Nanobody variants against a MoaD/ThiS family protein

The target was a MoaD/ThiS family protein from a Clostridia bacterium.

Target sequence: MACFYYSLKTYSAEGSFNIEGKLVLPVQDITLEDFLKEISKKLGEDLNLVSADHGDHLILVNKMRVDWEREKKMLLFDGDQLVWIAPPFGG

Starting nanobody, numbered sequentially along the chain: QVQLQESGGGLVQAGGSLRLSCAASGNISIIRGMGWYRQAPGKEREFVAGISRRITVYADSVKGRFTISRDNAKNTVYLQMNSLKPEDTAVYYCAANLRGQPLPYWGQGTQVTVSS

Backbone model:
């Protein structure tokens, strides 16, 4: 079993919020895109639609910025932490 | 402590092939996975391929052309690059994910140049 951590942050004209959590999975590694799919299933939200097409989100893995389109296939391991930040609101 | 030694870069014509090697030494028992990244001049680093005990993974831009593999007896990971294109030109970095360390350990990089 491996433990993977996440923090999902959104900002809007009405304010901001942060959802933190962890997933305990029977695998020792998972791709970034599959981890996001697992988070989406847990939360009942489709985070992949927002992230996959636009690259507008700021994504950190262990405090390192990653680019979704170039790096979504990267592997995460036990203890890794994802921070996912929605883009600033538009005008 | 882990050391990574990259080799195999060079100049090649479009359509050609190269094989990169990354030999790991030292405390290799803590390596959880290894991979290749690349960085072209003026661009951000991008993921190319990764390998763990369980799976291999590839960036969409190289899938079907590049193959990552491992020789456990030599503690070496290879990147076979076929059907090379000028846009594959970059410095290629070997990276290792280490147990107990959140940041990857990076090699020094090897230049791959694909001419048209």
């Amino acid at each position: 079993m491996a433990c993977f951590y996440y923090s999902l942050k959104t900002y809007s004209a009405e304010g901001s919020f942060n959802i933190e959590g962890k997933l305990v999975l029977p695998v020792q590694d998972i791709t970034l895109e599959d981890f996001l799919k697992e988070i989406s299933k847990k939360l009942g939200e489709d985070l992949n639609l927002v992230s996959a097409d636009h690259g507008d989100h700021l994504i950190l893995v262990n405090k390192m910025r990653v680019d979704w389109e170039r790096e979504k296939k990267m592997l995460l391991f036990d203890g890794d932490q994802l921070v996912w930040i929605a883009p600033p609101f538009g005008g | 402590q882990v050391q990574l030694q990259e080799s195999g870069g060079g100049l090649v014509q479009a359509g050609g092939s190269l094989r990169l090697s990354c030999a790991a030494s030292g405390n290799i028992s803590i390596i959880r996975g290894m991979g290749w990244y690349r960085q072209a001049p003026g661009k951000e680093r991008e993921f190319v391929a990764g390998i763990s005990r369980r799976i291999t993974v590839y960036a969409d831009s190289v899938k079907g052309r590049f193959t990552i593999s491992r020789d456990n007896a030599k503690n070496t990971v290879y990147l076979q690059m076929n059907s090379l294109k000028p846009e594959d030109t970059a410095v290629y970095y070997c990276a290792a994910n280490l147990r107990g360390q959140p940041l990857p350990y990076w090699g020094q990089g090897t230049q791959v140049t694909v001419s048209s």

Every structure and outcome here was computed, and none was measured.

1. Gly33→Val/Val57→Trp in the binder made predicted affinity fall sharply from the starting baseline. Gly33 in CDR1 had only grazed target Phe77, while Val57 in CDR2 had rested on target Leu75. The variant could not be placed reliably on the target. Both mutations added bulk, so crowding was plausible, but neither could be blamed individually.

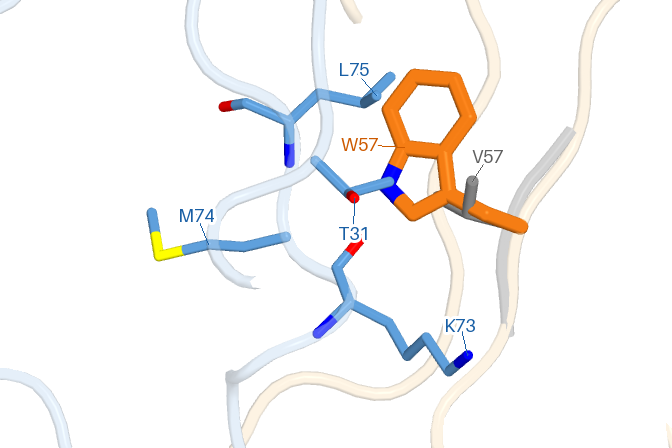
Val57→Trp overlaid on the baseline pose near target Lys73, Met74 and Leu75, with the old side chain gray, the new one orange and target residues blue. The close-ups each come from a single predicted structure, whose polar contacts are dashed; some don't hold up in repeat predictions, and the text doesn't count them.

2. With Arg54→Thr/Tyr58→Pro, predicted affinity fell. In CDR2, Arg54 had lain against target Val27 and held target Asp29 through a salt bridge and a hydrogen bond to its backbone; Tyr58 had just brushed target Lys73. No dependable complex emerged. Threonine could not supply the positive charge, and proline may have distorted the backbone.

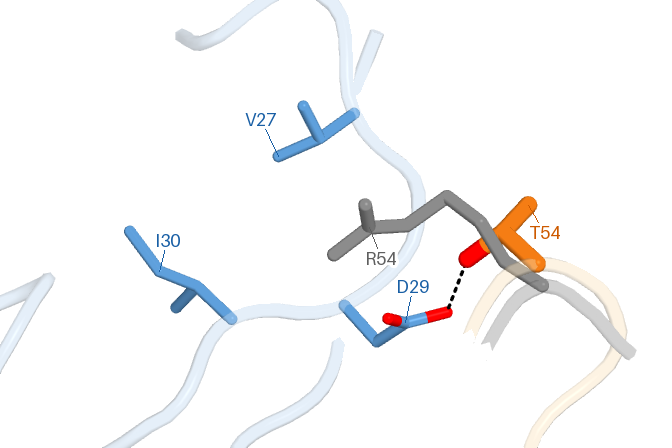
Arg54→Thr beside target Val27, Asp29 and Ile30.

3. Arg54→Phe alone brought a large fall in predicted affinity. The new contacts were uncertain, but a phenyl ring could replace neither the salt bridge nor the hydrogen bond to target Asp29. This suggested that hydrophobic bulk was a poor substitute for arginine's long, polar side chain.

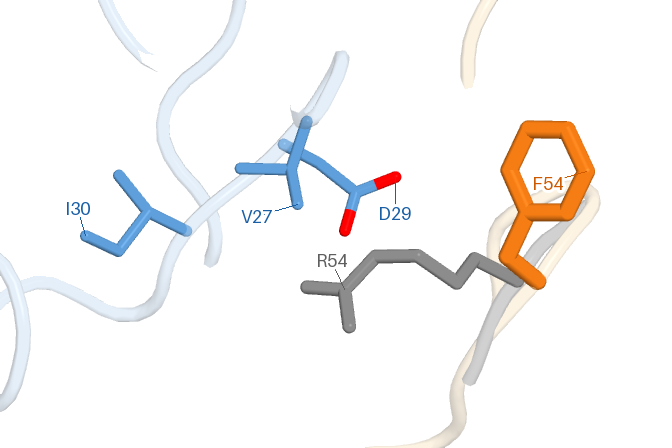
Arg54→Phe on the baseline pose, with target Val27, Asp29 and Ile30.

4. Ser52→Arg sent predicted affinity steeply down. The small CDR2 serine had hydrogen-bonded to target Asp29. Although arginine could in principle pair with that acid, the variant found no convincing binding position, perhaps because the site was too tight for it.

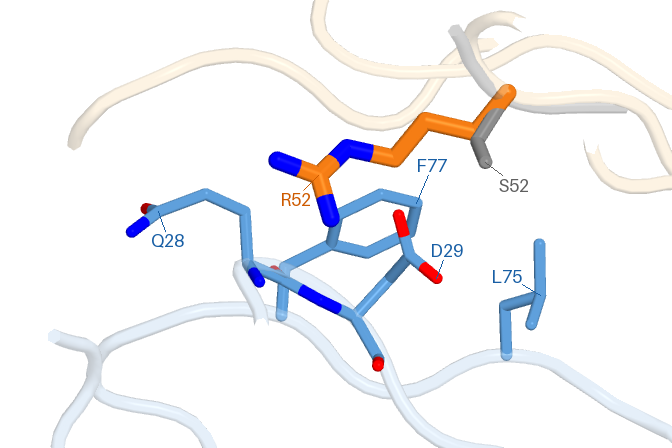
Ser52→Arg on the baseline pose, with target Asp29, Leu75 and Phe77.

5. For Gly33→Ser/Asn97→Tyr, predicted affinity fell far below the baseline. Asn97 in CDR3 had packed against target Phe77, which binder Gly33 also touched lightly. Enlarging two neighbors of one ring may have left it too little room, though the modelled complex was too uncertain to show this.

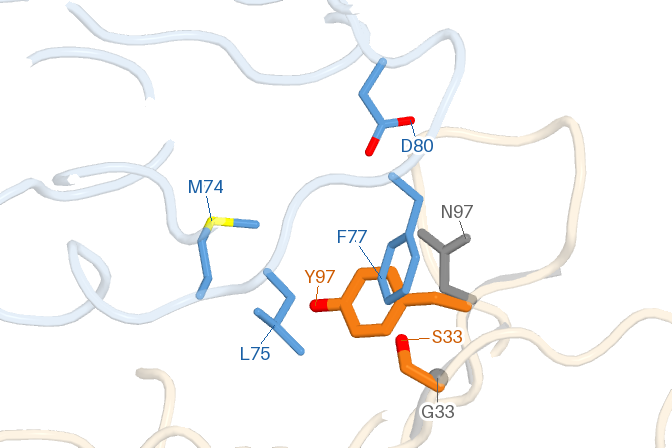
Gly33→Ser/Asn97→Tyr on the baseline pose, with target Leu75, Phe77 and Asp80.

6. Ser52→Tyr lowered predicted affinity greatly and left the binding geometry unresolved. Tyrosine retained a hydroxyl but carried it much farther from the backbone, probably too far to reproduce serine's hydrogen bond to target Asp29. As with arginine, size seemed the likely problem.

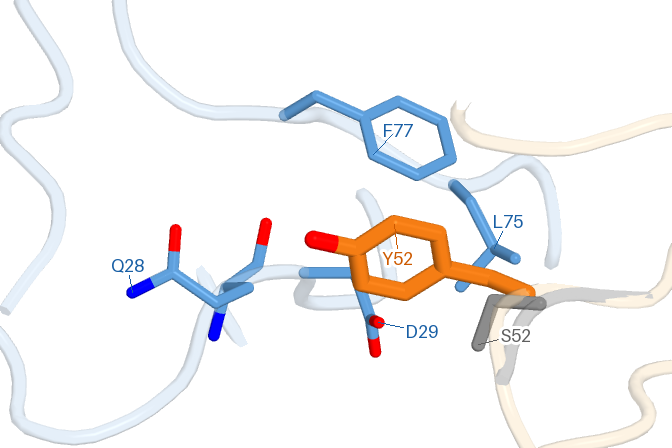
Ser52→Tyr on the baseline pose, with target Asp29, Leu75 and Phe77.

7. After Ser52→Thr/Arg54→Tyr, predicted affinity fell heavily. Both binder residues that had bonded to target Asp29 were replaced, and no reliable arrangement was found. An aromatic ring at position 54 had already fared badly alone, so this variant said little about whether threonine was tolerated at 52.

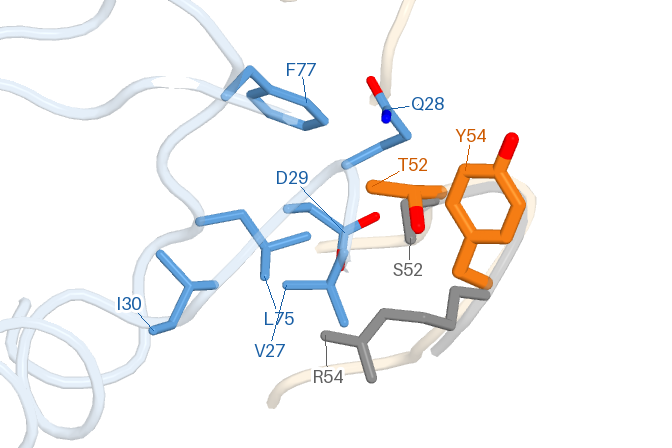
Ser52→Thr/Arg54→Tyr on the baseline pose, with target Val27, Asp29 and Phe77.

8. Ile55→Tyr/Val57→Leu/Leu103→Tyr produced a steep fall in predicted affinity. Binder Ile55 and Val57 had both leaned on target Leu75, and Leu103 in CDR3 on target Met64. Larger side chains may have disrupted this packing, but the new contacts could not be established or the three effects separated.

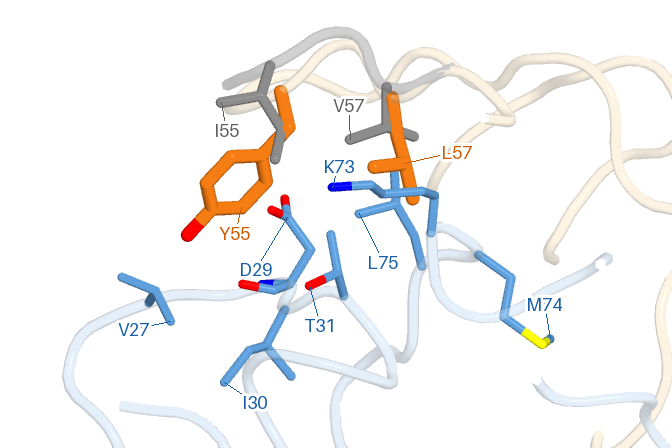
Ile55→Tyr/Val57→Leu on the baseline pose, with target Asp29, Lys73 and Leu75.

9. With Ile51→Leu/Tyr58→Leu, predicted affinity dropped a long way. These CDR2 residues had made only glancing contact with target Leu75 and Lys73, respectively, and the variant had no trustworthy placement. The contacts did not explain so large a loss.

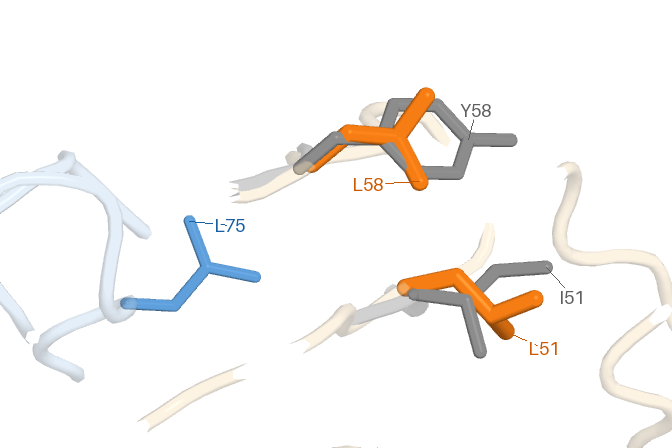
Ile51→Leu/Tyr58→Leu on the baseline pose, with target Leu75.

10. Ile28→Thr/Ile55→Gln/Val57→Ala left predicted affinity about level, and the starting design remained the baseline. Binder position 28 in CDR1 had no lasting target contact before or after. Gln55 and Ala57 both preserved the packing on target Leu75, and the glutamine amide added a hydrogen bond to target Asp29, without a net benefit in this combination.

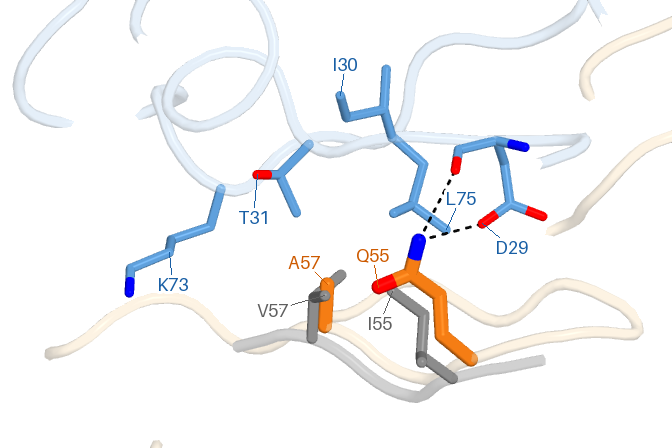
Ile55→Gln/Val57→Ala beside target Asp29, Thr31 and Leu75.

11. With Arg32→Gln/Ile55→Gln/Val57→Ala, predicted affinity rose, and all three mutations entered the baseline. Gln55 and Ala57 made the same contacts as in variant 10. In CDR1, Gln32 stayed against target Phe77 but gave up arginine's salt bridge to target Asp80 and hydrogen bond to the backbone of target Asp78. Elsewhere, target Lys73 gained a salt bridge with binder Asp60 and came near the like charge of binder Lys63. Comparison with variant 10 pointed toward Gln32, although the two also differed at position 28, and its lost bonds did not explain a gain.

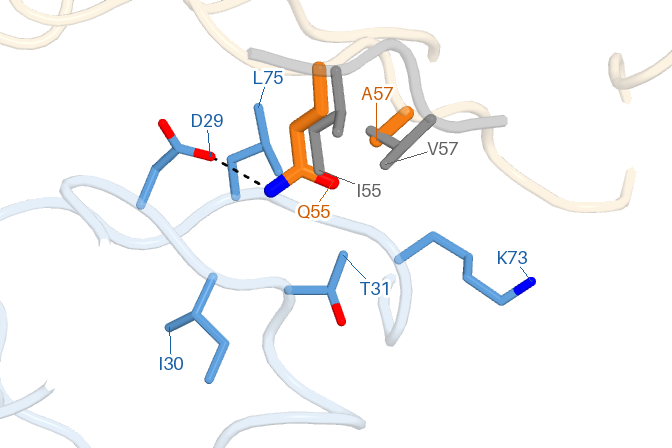
Ile55→Gln/Val57→Ala among target Asp29, Lys73 and Leu75.

12. Ser52→Leu/Tyr58→Leu caused a large fall in predicted affinity from the new baseline. There, Ser52 had bonded to target Asp29 and nestled against target Phe77, while Tyr58 skimmed target Lys73. The variant's orientation was uncertain. Leucine at 52 added bulk and removed the hydroxyl, a plausible cause, though Leu58 had also been present in variant 9.

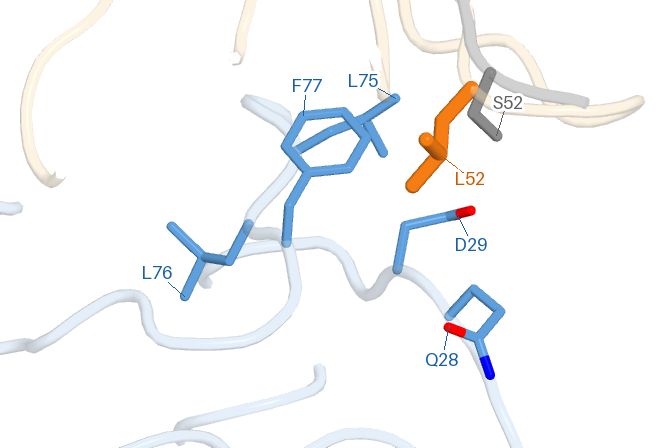
Ser52→Leu on the baseline pose, with target Asp29, Leu75 and Phe77.

13. Pro104→Ile left predicted affinity essentially unchanged and was not adopted. Like proline, the CDR3 isoleucine offered a nonpolar surface to target Met64. Binder Tyr37 also came against that methionine, while binder Gln32 and Asn97 gained hydrogen bonds to the target's Asp78 backbone and Asp80, respectively. The extra contacts brought no clear advantage.

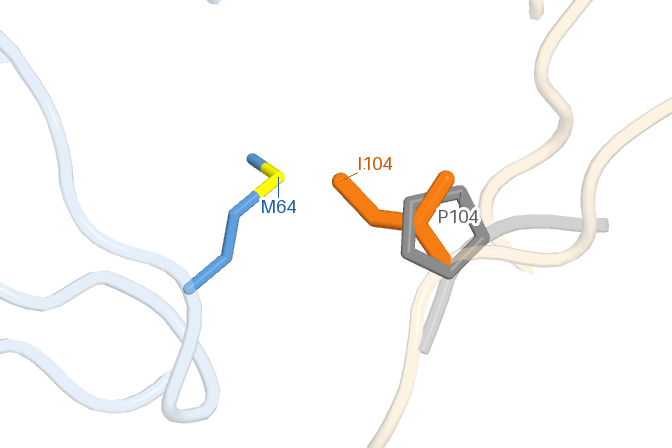
Pro104→Ile beside target Met64.

14. Gln32→Val made predicted affinity fall sharply, with no credible complex to inspect. Glutamine, like arginine before it, had lain against target Phe77. Both are long and polar at the tip, so short, branched valine may have lacked the reach or polarity for a ring flanked by acidic residues.

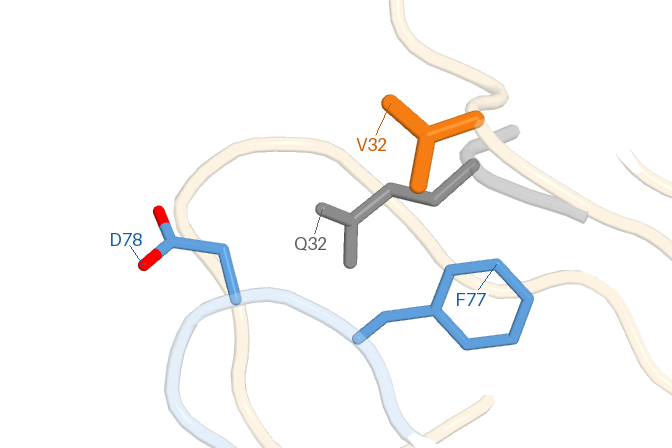
Gln32→Val beside target Phe77 and Asp78.

15. For Gln55→Val/Asn97→Phe, the fall in predicted affinity was large. Gln55 had touched target Leu75 and hydrogen-bonded to target Asp29, a bond valine's side chain could not make. Asn97 had sat against target Phe77. The new geometry was unresolved; as in variant 5, a ring at 97 accompanied a loss without being tested alone.

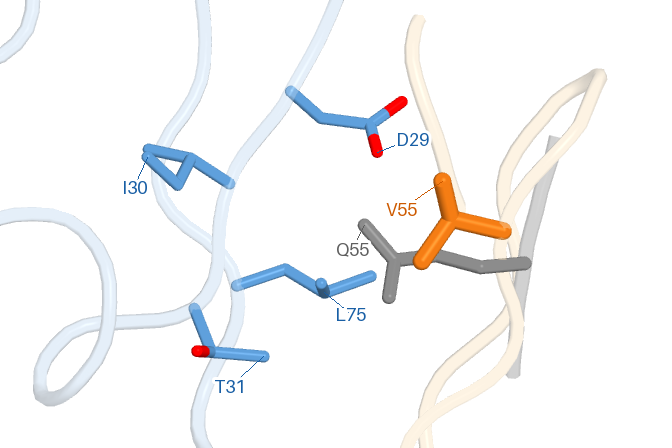
Gln55→Val beside target Asp29, Thr31 and Leu75.

16. Gly33→Met/Arg54→Tyr/Tyr58→Gly took predicted affinity far down. The variant lacked the arginine that had engaged target Val27 and Asp29, added bulk near target Phe77 and removed a ring near target Lys73. With no dependable placement, any of these changes could have contributed.

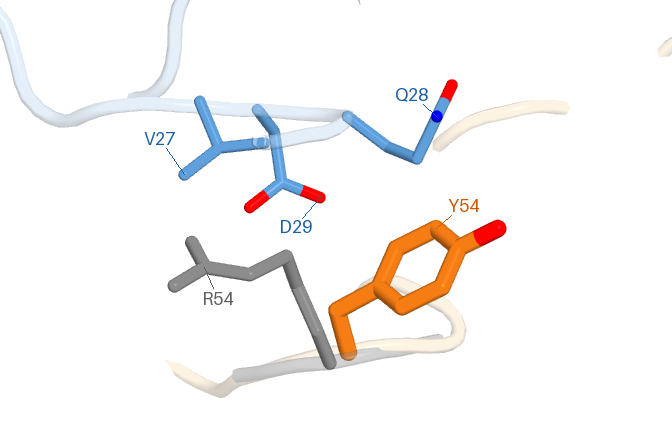
Arg54→Tyr beside target Val27, Gln28 and Asp29.

17. Following Gly50→Thr/Arg99→Lys, predicted affinity fell steeply. Gly50 in CDR2 had lightly touched target Leu75, whereas Arg99 in CDR3 had no persistent partner on the target. Crowding by threonine seemed the likelier cause, but neither a clear structure nor a single mutation confirmed it.

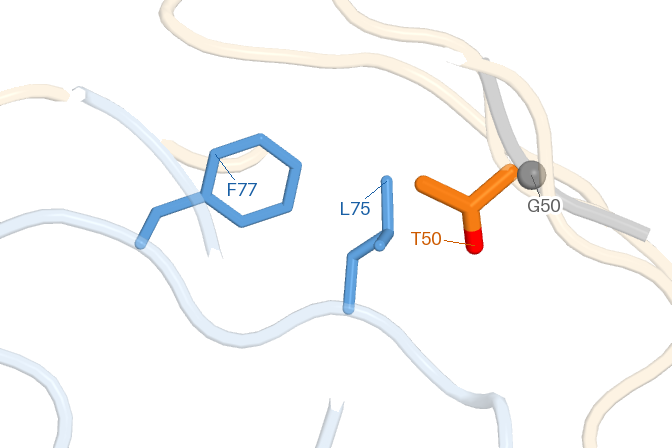
Gly50→Thr beside target Leu75 and Phe77.

18. Tyr58→Asp/Pro104→Ile raised predicted affinity, and both were carried forward. Asp58, like tyrosine, only grazed target Lys73, and Ile104 sat loosely by target Asn62 and Met64. Binder Gln32 gained a hydrogen bond to the target's Asp78 backbone, binder Ser52 settled against target Asp29, and binder Arg38 approached the like-charged target Arg70. Target Lys73 lost both its salt bridge with binder Asp60 and its proximity to binder Lys63, and the backbone of binder Pro102 lost its hydrogen bond to target Asn62. Since Ile104 alone had been neutral, Asp58 probably mattered, by itself or in combination, perhaps through longer-range attraction to the target's nearby lysines.

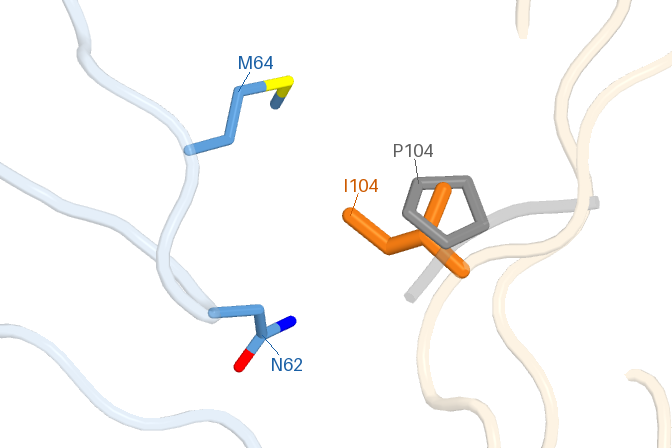
Pro104→Ile beside target Asn62 and Met64.

19. With Gln101→Pro, predicted affinity rose, and the variant became the baseline. Neither residue at this CDR3 position kept a steady contact with the target, and binder Asn97 lost a hydrogen bond to target Asp80. The contacts therefore did not explain the gain; proline may have stiffened the loop in a useful shape.

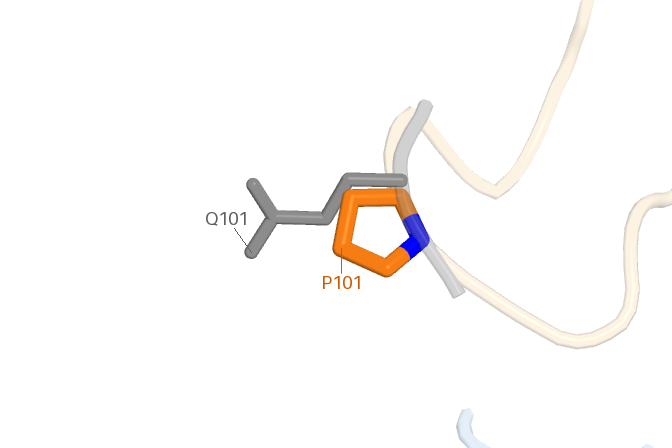
Gln101→Pro, with no target residue close enough to draw.

Variant 19 was the best design overall, carrying Arg32→Gln/Ile55→Gln/Val57→Ala/Tyr58→Asp/Gln101→Pro/Pro104→Ile. Its predicted affinity was far above that of the start, and its interface was modelled with moderate confidence.

Final sequence: QVQLQESGGGLVQAGGSLRLSCAASGNISIIQGMGWYRQAPGKEREFVAGISRRQTADADSVKGRFTISRDNAKNTVYLQMNSLKPEDTAVYYCAANLRGPPLIYWGQGTQVTVSS

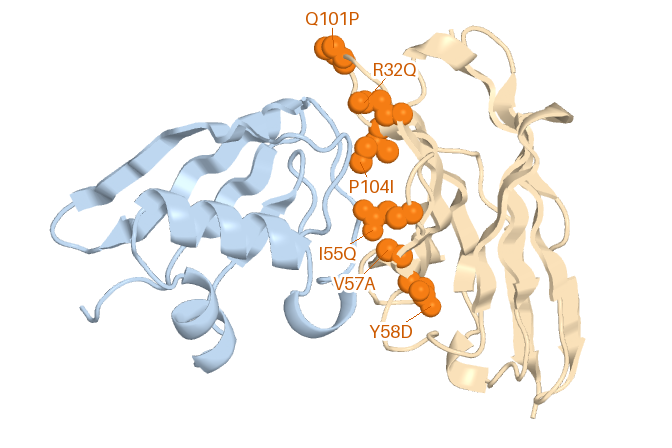
The whole final complex, with the target pale blue, the binder pale orange and side chains that differ from the start as orange spheres.

The predictions favored small or flexible polar side chains around target Asp29, Leu75 and Phe77. Binder Ser52 and Gln55 hydrogen-bonded to the aspartate, Gln55 and Ala57 covered the leucine, and Gln32, Ser52 and Asn97 met the phenylalanine. Arginine remained preferred at binder position 54, although in the final model it packed on target Val27 and Gln28 without its earlier salt bridge.

The nanobody framework supplied aromatic and acidic partners, none tested by mutation. Its Tyr37, Phe47 and Trp106 together covered target Met64, Glu71, Lys73 and Met74, while its Glu44 and Glu46 paired with target Arg65 and Arg70. At the margins, binder Leu103 rested on target Asn62, and the predictions favored binder Pro101 and the pairing of Asp58 with Ile104.

The clearest things to avoid in the binder, judging by predicted affinity, were large side chains at 52, phenylalanine at 54 and valine at 32. Enlarging Gly33, Gly50, Asn97 or the original Val57 was also disfavored, though only in variants that carried other mutations too.